A minibinder against the acyl-CoA thioester hydrolase YbgC

The surface of YbgC covered by this 83-residue minibinder consists of an exposed β-strand edge and the helix and loops beside it. All structures and outcomes here are computed predictions rather than measurements, and real binding may differ.

Target sequence: MREAPARPAVHSLPVRVYYEDTDAGGVLYHASHVRFFERGRTEFLRSAGILQSELNAAPAAERVLFVVRRMTIDYLKPAFLDDLLSVETVVREITGTRVSMGQTLLRGDMPLATAEVLVVAIGADLRPVRVPDAIAARLSAPQHGQD

Starting binder: SRREHLEELDALLRAAREAKRAGDTRAYRAALRRFARREQDDIHVLSGPEVASASVELDGDSFTHTIDFFYPGDPRARRRRRR

The two are predicted to dock like this:
């Protein structure tokens, strides 16, 4: 079996399904998918050297907050208590004030849900701002920090 | 109540699937609007931003949920008081 390296070009975050994520029957609540996807995006940013707390604490001229403008989630198959899942995250496009991201929730190689996420950068005055070039470069770069 | 919530969501999806098979567009849309409203409440609590709109569409055994948000400081955001 010739598999791709364990280090794919796409960022991956392991997530365990706990009781708090499920109904009484042990099936993952749909709203929990949103939480898992959010964690995936946060860790993707971290792997690119972007800490949202530091962006929020930056001087006003450099302050950027990333907020979700739209999510489109396809729920494909259920997940269950004790499942070990992975959240994969990629950047699809960066245009102006927007970052388009794709995410997949998997159990092994089985996709359980996918999301298309439109993120908007807003500045200190809470208005949309152009994604700073340094951030855009980090989001678009091949991931070297995954070493 | 968490069980009751999930049972309600499952019943709404089942009703939507039955309506779609029967060609009953009105019942289909009504069931999906109700489902989306229930999911919207859960997502609003989890995501933080105010939800501007949400819709659900069935595709076989799967479904698609599209959610639009107001961004913080959006001057056009409408205040909605949940009941």
């Amino acid at each position: 079996m010739r598999e791709a390296p364990a280090r794919p070009a796409v960022h991956s975050l392991p997530v365990r399904v706990y009781y708090e994520d499920t109904d009484a029957g042990g099936v993952l609540y749909h709203a929990s998918h949103v939480r898992f996807f959010e964690r995936g995006r946060t860790e993707f940013l971290r792997s690119a050297g972007i800490l949202q707390s530091e962006l929020n604490a930056a001087p006003a001229a450099e302050r950027v907050l990333f907020v979700v403008r739209r999510m489109t989630i396809d729920y494909l198959k259920p997940a269950f208590l004790d499942d070990l899942l992975s959240v994969e995250t990629v950047v699809r496009e960066i245009t102006g004030t927007r970052v388009s991201m794709g995410q997949t929730l998997l159990r092994g190689d089985m996709p359980l849900a996918t999301a298309e996420v439109l993120v908007v950068a807003i500045g200190a005055d809470l208005r949309p701002v152009r994604v700073p070039d340094a951030i855009a470069a980090r989001l678009s770069a091949p991931q070297h920090g995954q070493d | 109540s968490r069980r009751e919530h999930l049972e309600e969501l499952d019943a709404l999806l089942r009703a939507a699937r039955e309506a779609k098979r029967a060609g009953d567009t009105r019942a289909y849309r009504a069931a999906l609007r109700r489902f989306a409203r229930r999911e919207q409440d859960d997502i609003h609590v989890l995501s933080g931003p105010e939800v501007a709109s949400a819709s659900v569409e069935l595709d076989g055994d799967s479904f698609t949920h599209t959610i639009d948000f107001f961004y913080p400081g959006d001057p056009r955001a409408r205040r909605r008081r949940r009941r």

At the start, the binder's second strand pairs with that edge: Phe63, His65, Ile67 and Phe69 make backbone hydrogen bonds to target Tyr75, Ile73, Met71 and Arg69, respectively. Binder Asp68 forms salt bridges with target Arg69 and Arg70, while the binder's first two helices reach target Tyr29 and Val34. Each step mutates the best design so far, the parent, and is judged against it.

1. L6V+F69D renders the binder less potent in predicted binding. In the parent, Leu6 on the first helix rests against target Tyr29, and Phe69 ends the paired strand against target Val68 and Arg69. The variant cannot be placed reliably, so its contacts are unknown. Trading an aromatic ring for a carboxylate beside a valine is plausibly costly, but the shorter side chain at 6 may also contribute.

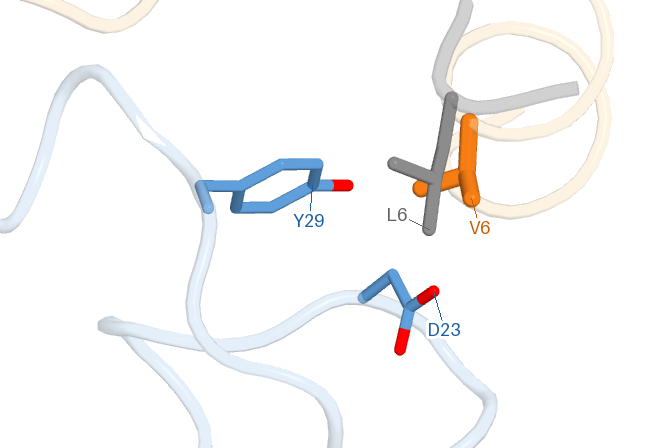
L6V near target Asp23 and Tyr29, with the variant overlaid on the parent's pose, the old side chain gray, the new one orange and target residues blue. These views use one predicted model apiece and draw its polar contacts as dashes; the discussion ignores those that don't recur across predictions.

2. What S62L does, basically, is leave predicted binding about as it was. Binder Ser62, at the other end of the strand, touches target Leu76, whereas leucine lies against target Asp74. One contact replaces another, and an aspartate probably offers a hydrophobic side chain little. The starting design remains the parent.

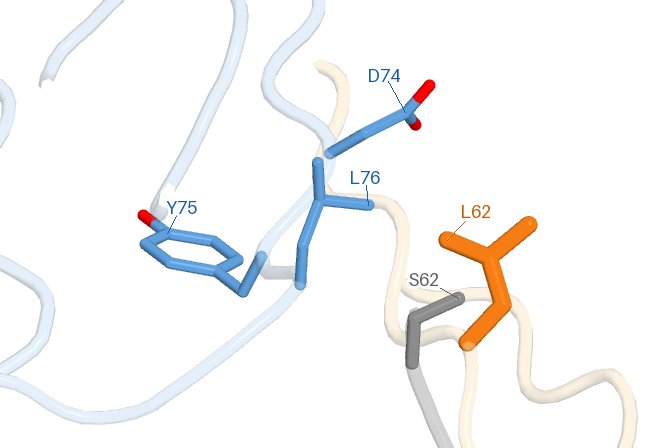
S62L beside target Asp74, Tyr75 and Leu76.

3. H65M is classed as affinity-enhancing in the prediction and gives a new parent. Methionine keeps the backbone bond to target Ile73 and adds packing against target Tyr75, suggesting that a flexible, nonpolar side chain suits that ring. Binder Ile43 and Phe69 also gain contact with target Ala31 and Met71, respectively, although binder Thr66 loses its hydrogen bond to target Thr72.

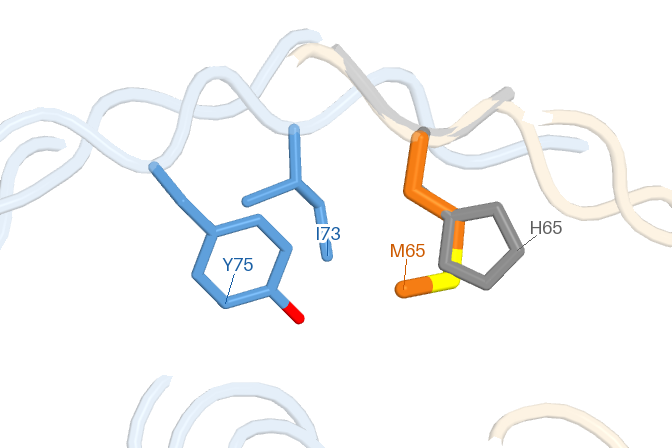
H65M with target Ile73 and Tyr75.

4. As a variant of the parent, T64E+M65I is a weaker predicted binder and is dropped. Binder Thr64 hydrogen-bonds to target Asp74; glutamate loses that bond and brings two negative charges together. Isoleucine at 65 retains the contacts with target Ile73 and Tyr75. Repulsion is therefore the more obvious explanation, though a cost from isoleucine's branched shape cannot be excluded.

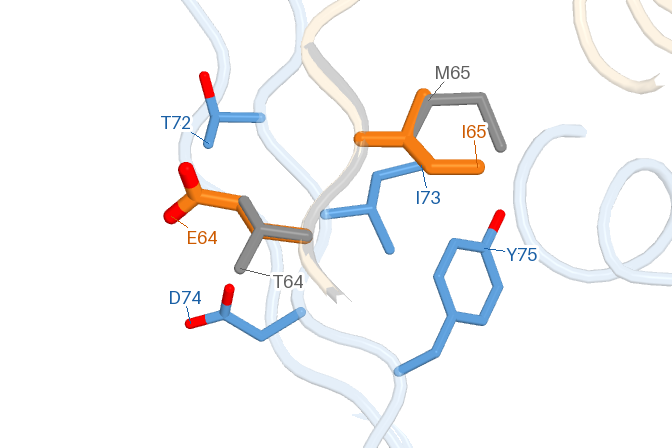
T64E+M65I opposite target Thr72, Ile73, Asp74 and Tyr75.

5. E39D+T66S+G73K+R76A makes the binder less potent at binding, as modelled, so the parent stays. On the second helix, Asp39 preserves glutamate's hydrogen bond to target His30. Binder Ser66 loses threonine's packing against target Arg70, and loop position 73 only grazes target Leu126 either way. Binder Ala76 removes a positive charge near target Arg69, which ought to help. Lost packing, including that of binder Ile43 with target Ala31, may outweigh this, but the four effects cannot be separated.

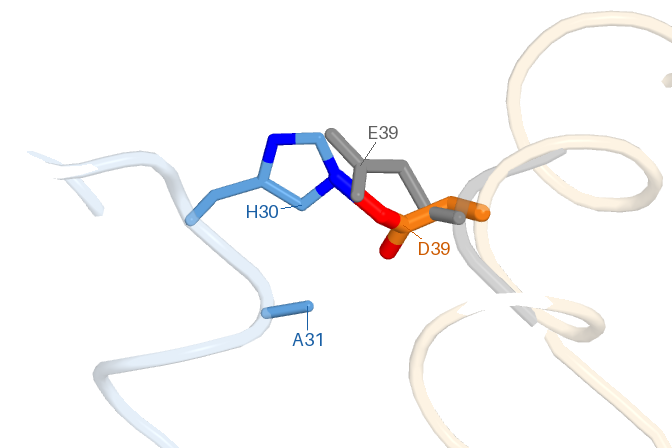
E39D near target His30 and Ala31.

6. F35Q+I67Y essentially leaves computed binding where it was and is not kept. Binder position 35 only brushes target His30 with either side chain. On the strand, Tyr67 keeps the backbone bond to target Met71 and adds contact with target Ile73. There seems to be room for a ring here, though the pair brings no net gain.

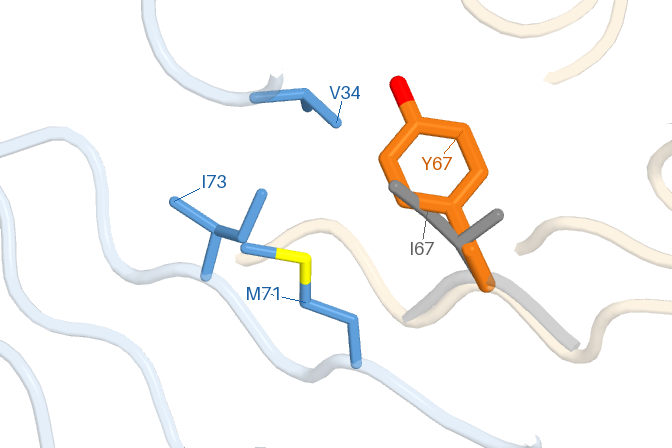
I67Y among target Val34, Met71 and Ile73.

7. The predicted classification for T64R+M65L is affinity-neutral, and the parent is retained. Binder Arg64 replaces threonine's hydrogen bond to target Asp74 with a salt bridge, while Leu65 maintains the contacts with target Ile73 and Tyr75. Alongside step 4, this suggests that the aspartate tolerates a positive neighbour better than a negative one. The comparison is imperfect, because binder position 65 differs too.

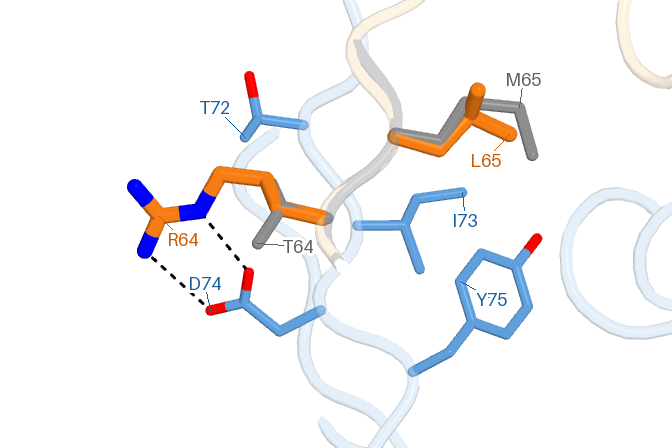
T64R+M65L opposite target Thr72, Ile73, Asp74 and Tyr75.

8. Compared with the parent, A54L is expected to be a stronger binder, and it is carried forward. Position 54 lies on the binder's first strand, where neither side chain makes a persistent target contact. Elsewhere, binder Arg2 gives up packing against target Tyr29 and gains a hydrogen bond to the backbone of target Asp23. Leucine might improve the binder's own packing, but the contacts do not directly explain the gain.

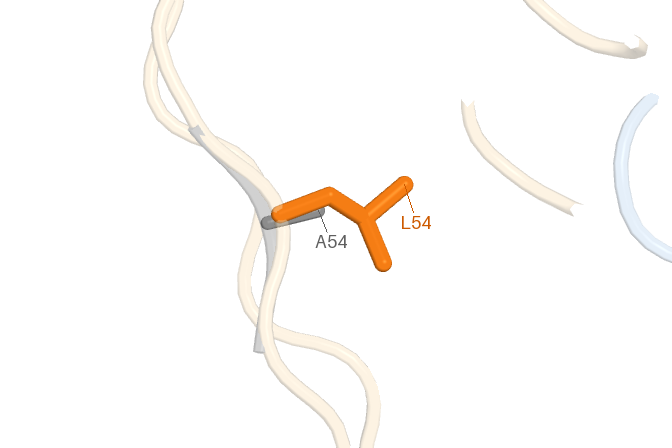
A54L, with no target residue near enough to draw.

9. M65H renders the binder less potent in modelled binding, so methionine stays. Histidine keeps the backbone pairing, touches target His30 and Tyr75, and even hydrogen-bonds to that tyrosine, while binder Arg2 loses its bond to target Asp23. This reversal agrees with step 3. A polar group must shed water to enter an interface, and the new hydrogen bond may not repay that cost.

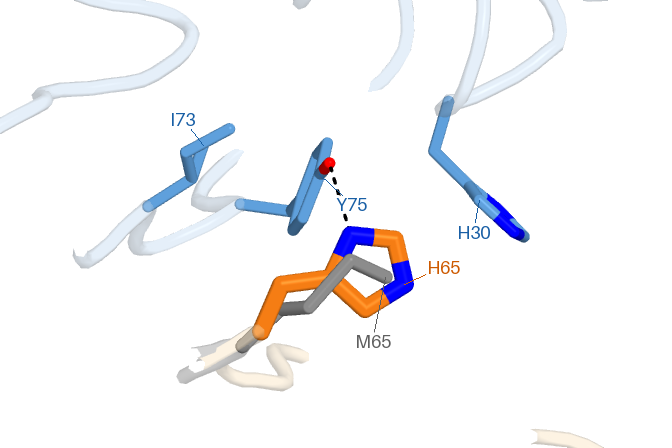
M65H with target His30, Ile73 and Tyr75.

10. What E39S does, in effect, is leave predicted binding unchanged, and it is not adopted. Serine, like glutamate, touches and hydrogen-bonds to target His30, so a negative charge appears unnecessary. Binder Phe35 and Met65 gain contact with that histidine, while binder Arg2 and Leu46 lose theirs with target Asp23 and Ala31, respectively. These shifts may roughly cancel.

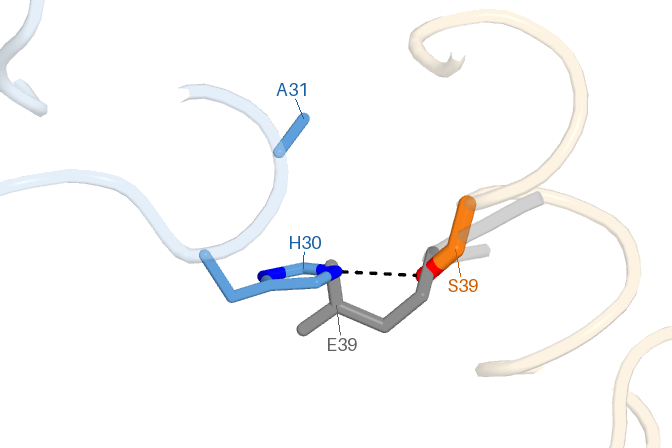
E39S near target His30 and Ala31.

11. L46I+M65Q falls in the predicted affinity-reducing class and is discarded. On the second helix, Ile46 meets target Ala31 and Arg35 just as leucine does. Binder Gln65 keeps methionine's contacts and adds a hydrogen bond to target Tyr75, while binder Arg2 lets go of target Thr22 and Asp23. The resemblance to step 9 points toward polarity at 65, although L46I may share the cost.

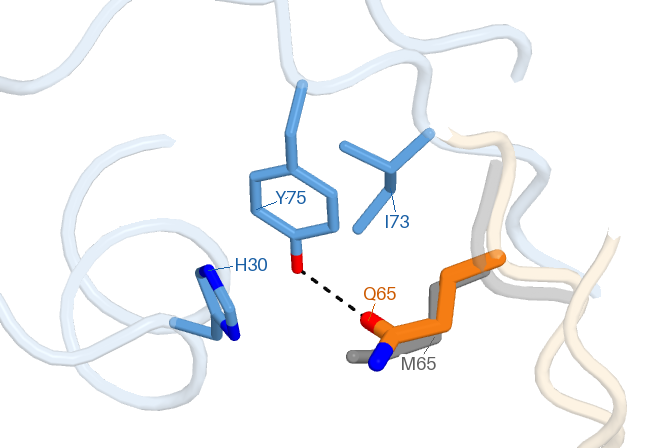
M65Q with target His30, Ile73 and Tyr75.

12. As a variant of the parent, L46P+F69L is computed to bind more weakly and is set aside. Binder Pro46 contacts target Glu38 in place of Ala31 and Arg35, and proline, lacking an amide hydrogen, may distort the helix. Binder Leu69 preserves the strand pairing but loses the ring's contact with target Met71. Either change could account for the decline.

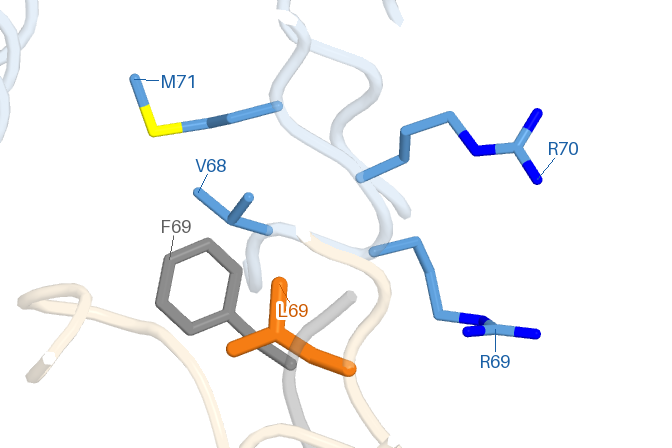
F69L beside target Val68, Arg69, Arg70 and Met71.

13. L6Q+F63M renders the binder more potent in predicted binding, and both mutations are kept. Binder Gln6 lies against target Asp23, as Leu6 does in the parent. Binder Met63 retains phenylalanine's contacts with target His30 and Tyr75, including the backbone bond. Unchanged partners leave the gain unexplained: glutamine may suit an acidic neighbour better, or methionine may fit more easily between the rings.

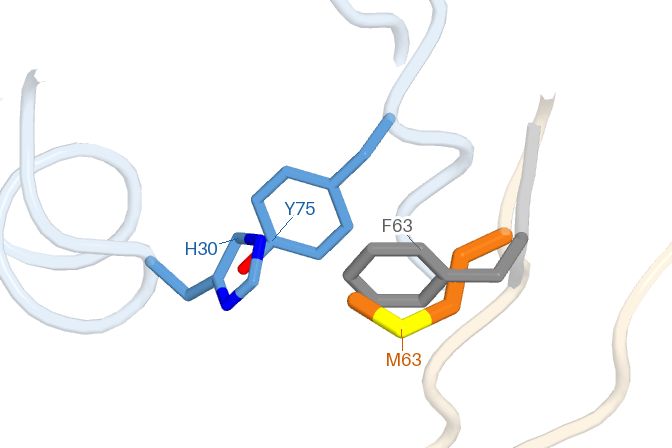
F63M with target His30 and Tyr75.

14. What E7R+R34E+S47T+P49S does, basically, is boost predicted binding, and this variant becomes the parent. On the second helix, Thr47 settles against target Val34 and Arg35, where serine has no lasting contact, and neighbouring Leu46 reaches target Tyr29. Binder positions 7, 34 and 49 make no consistent target contact before or after. Threonine's extra methyl group is an attractive explanation, but the other mutations could act through the fold.

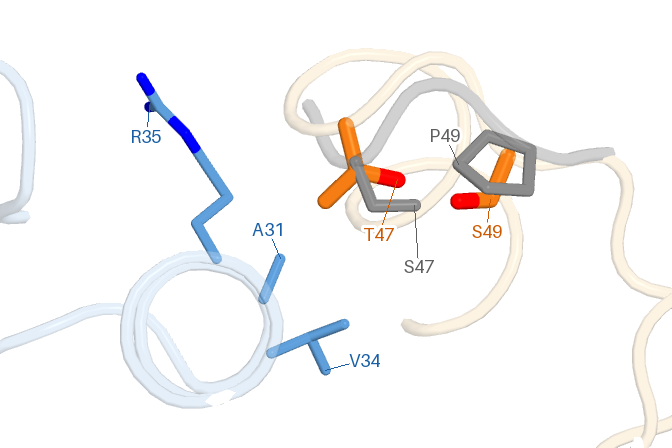
S47T+P49S with target Ala31, Val34 and Arg35.

15. E39L+I43D is classed as strongly affinity-reducing in the prediction and is dropped. Binder Leu39 cannot make glutamate's hydrogen bond and loses contact with target His30, while Asp43 gives up isoleucine's packing against target Ala31. Further along the helix, Leu46 leaves target Tyr29 and Ala31, and Thr47 leaves target Val34. Binder Asp10 also approaches the like-charged target Asp23. Reversing the polarity at both positions probably unseats this face of the helix.

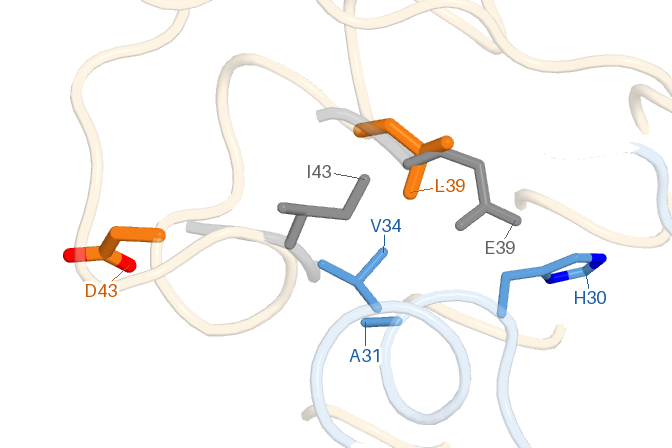
E39L+I43D with target His30, Ala31 and Val34.

16. On the current parent, E39S is predicted to be an about equally effective binder, so glutamate stays. Serine keeps the hydrogen bond to target His30 but loses the packing, which binder Phe35 now supplies. Binder Leu9 and Asp42 engage target Tyr29 as binder Leu46 leaves it. As in step 10, a small hydrogen-bonding side chain seems sufficient.

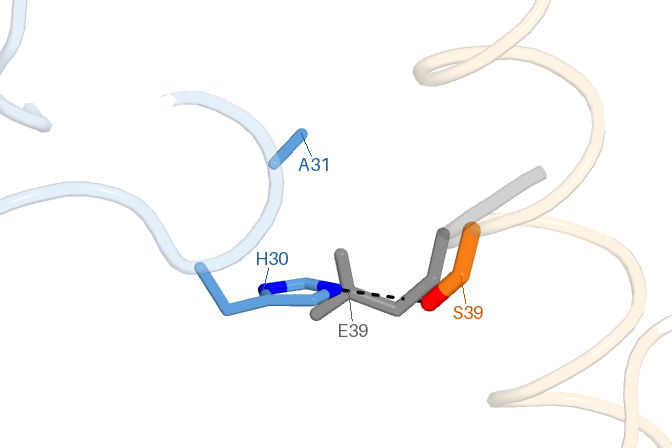
E39S beside target His30 and Ala31.

The best design comes from step 14 and is predicted to be far better than the start. It carries L6Q+E7R+R34E+S47T+P49S+A54L+F63M+H65M.

Final binder: SRREHQRELDALLRAAREAKRAGDTRAYRAALREFARREQDDIHVLTGSEVASLSVELDGDSMTMTIDFFYPGDPRARRRRRR

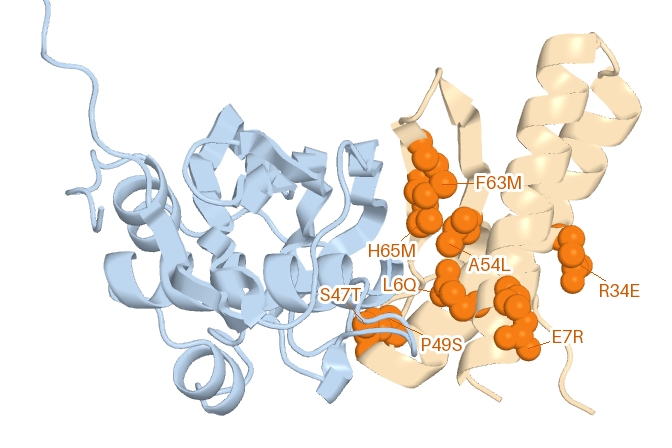
The final complex, with the target pale blue, the binder pale orange and side chains that differ from the start shown as orange spheres.

The predictions favor a binder whose positions 63, 65, 67 and 69 pair with the target's strand edge. The clearest side-chain preference is methionine at 65, against target Tyr75. The best design also has methionine at 63, phenylalanine at 69 against target Val68 and Met71, and aspartate at 68 facing the target's arginines, though that aspartate is never varied. Opposite target Asp74, binder position 64 appears to accept threonine or arginine.

On the binder's second helix, the predictions favor a hydrogen-bonding group at 39 for target His30, with Ile43, Leu46 and Thr47 covering the patch around target Ala31 and Val34. Leucine at 54 helps from outside the interface. The substitutions to avoid, mostly inferred from combined mutations, are polar side chains at binder position 65, acids at 43, 64 or 69, loss of the ring at 69, a purely nonpolar side chain at 39, and proline within the contacting helix.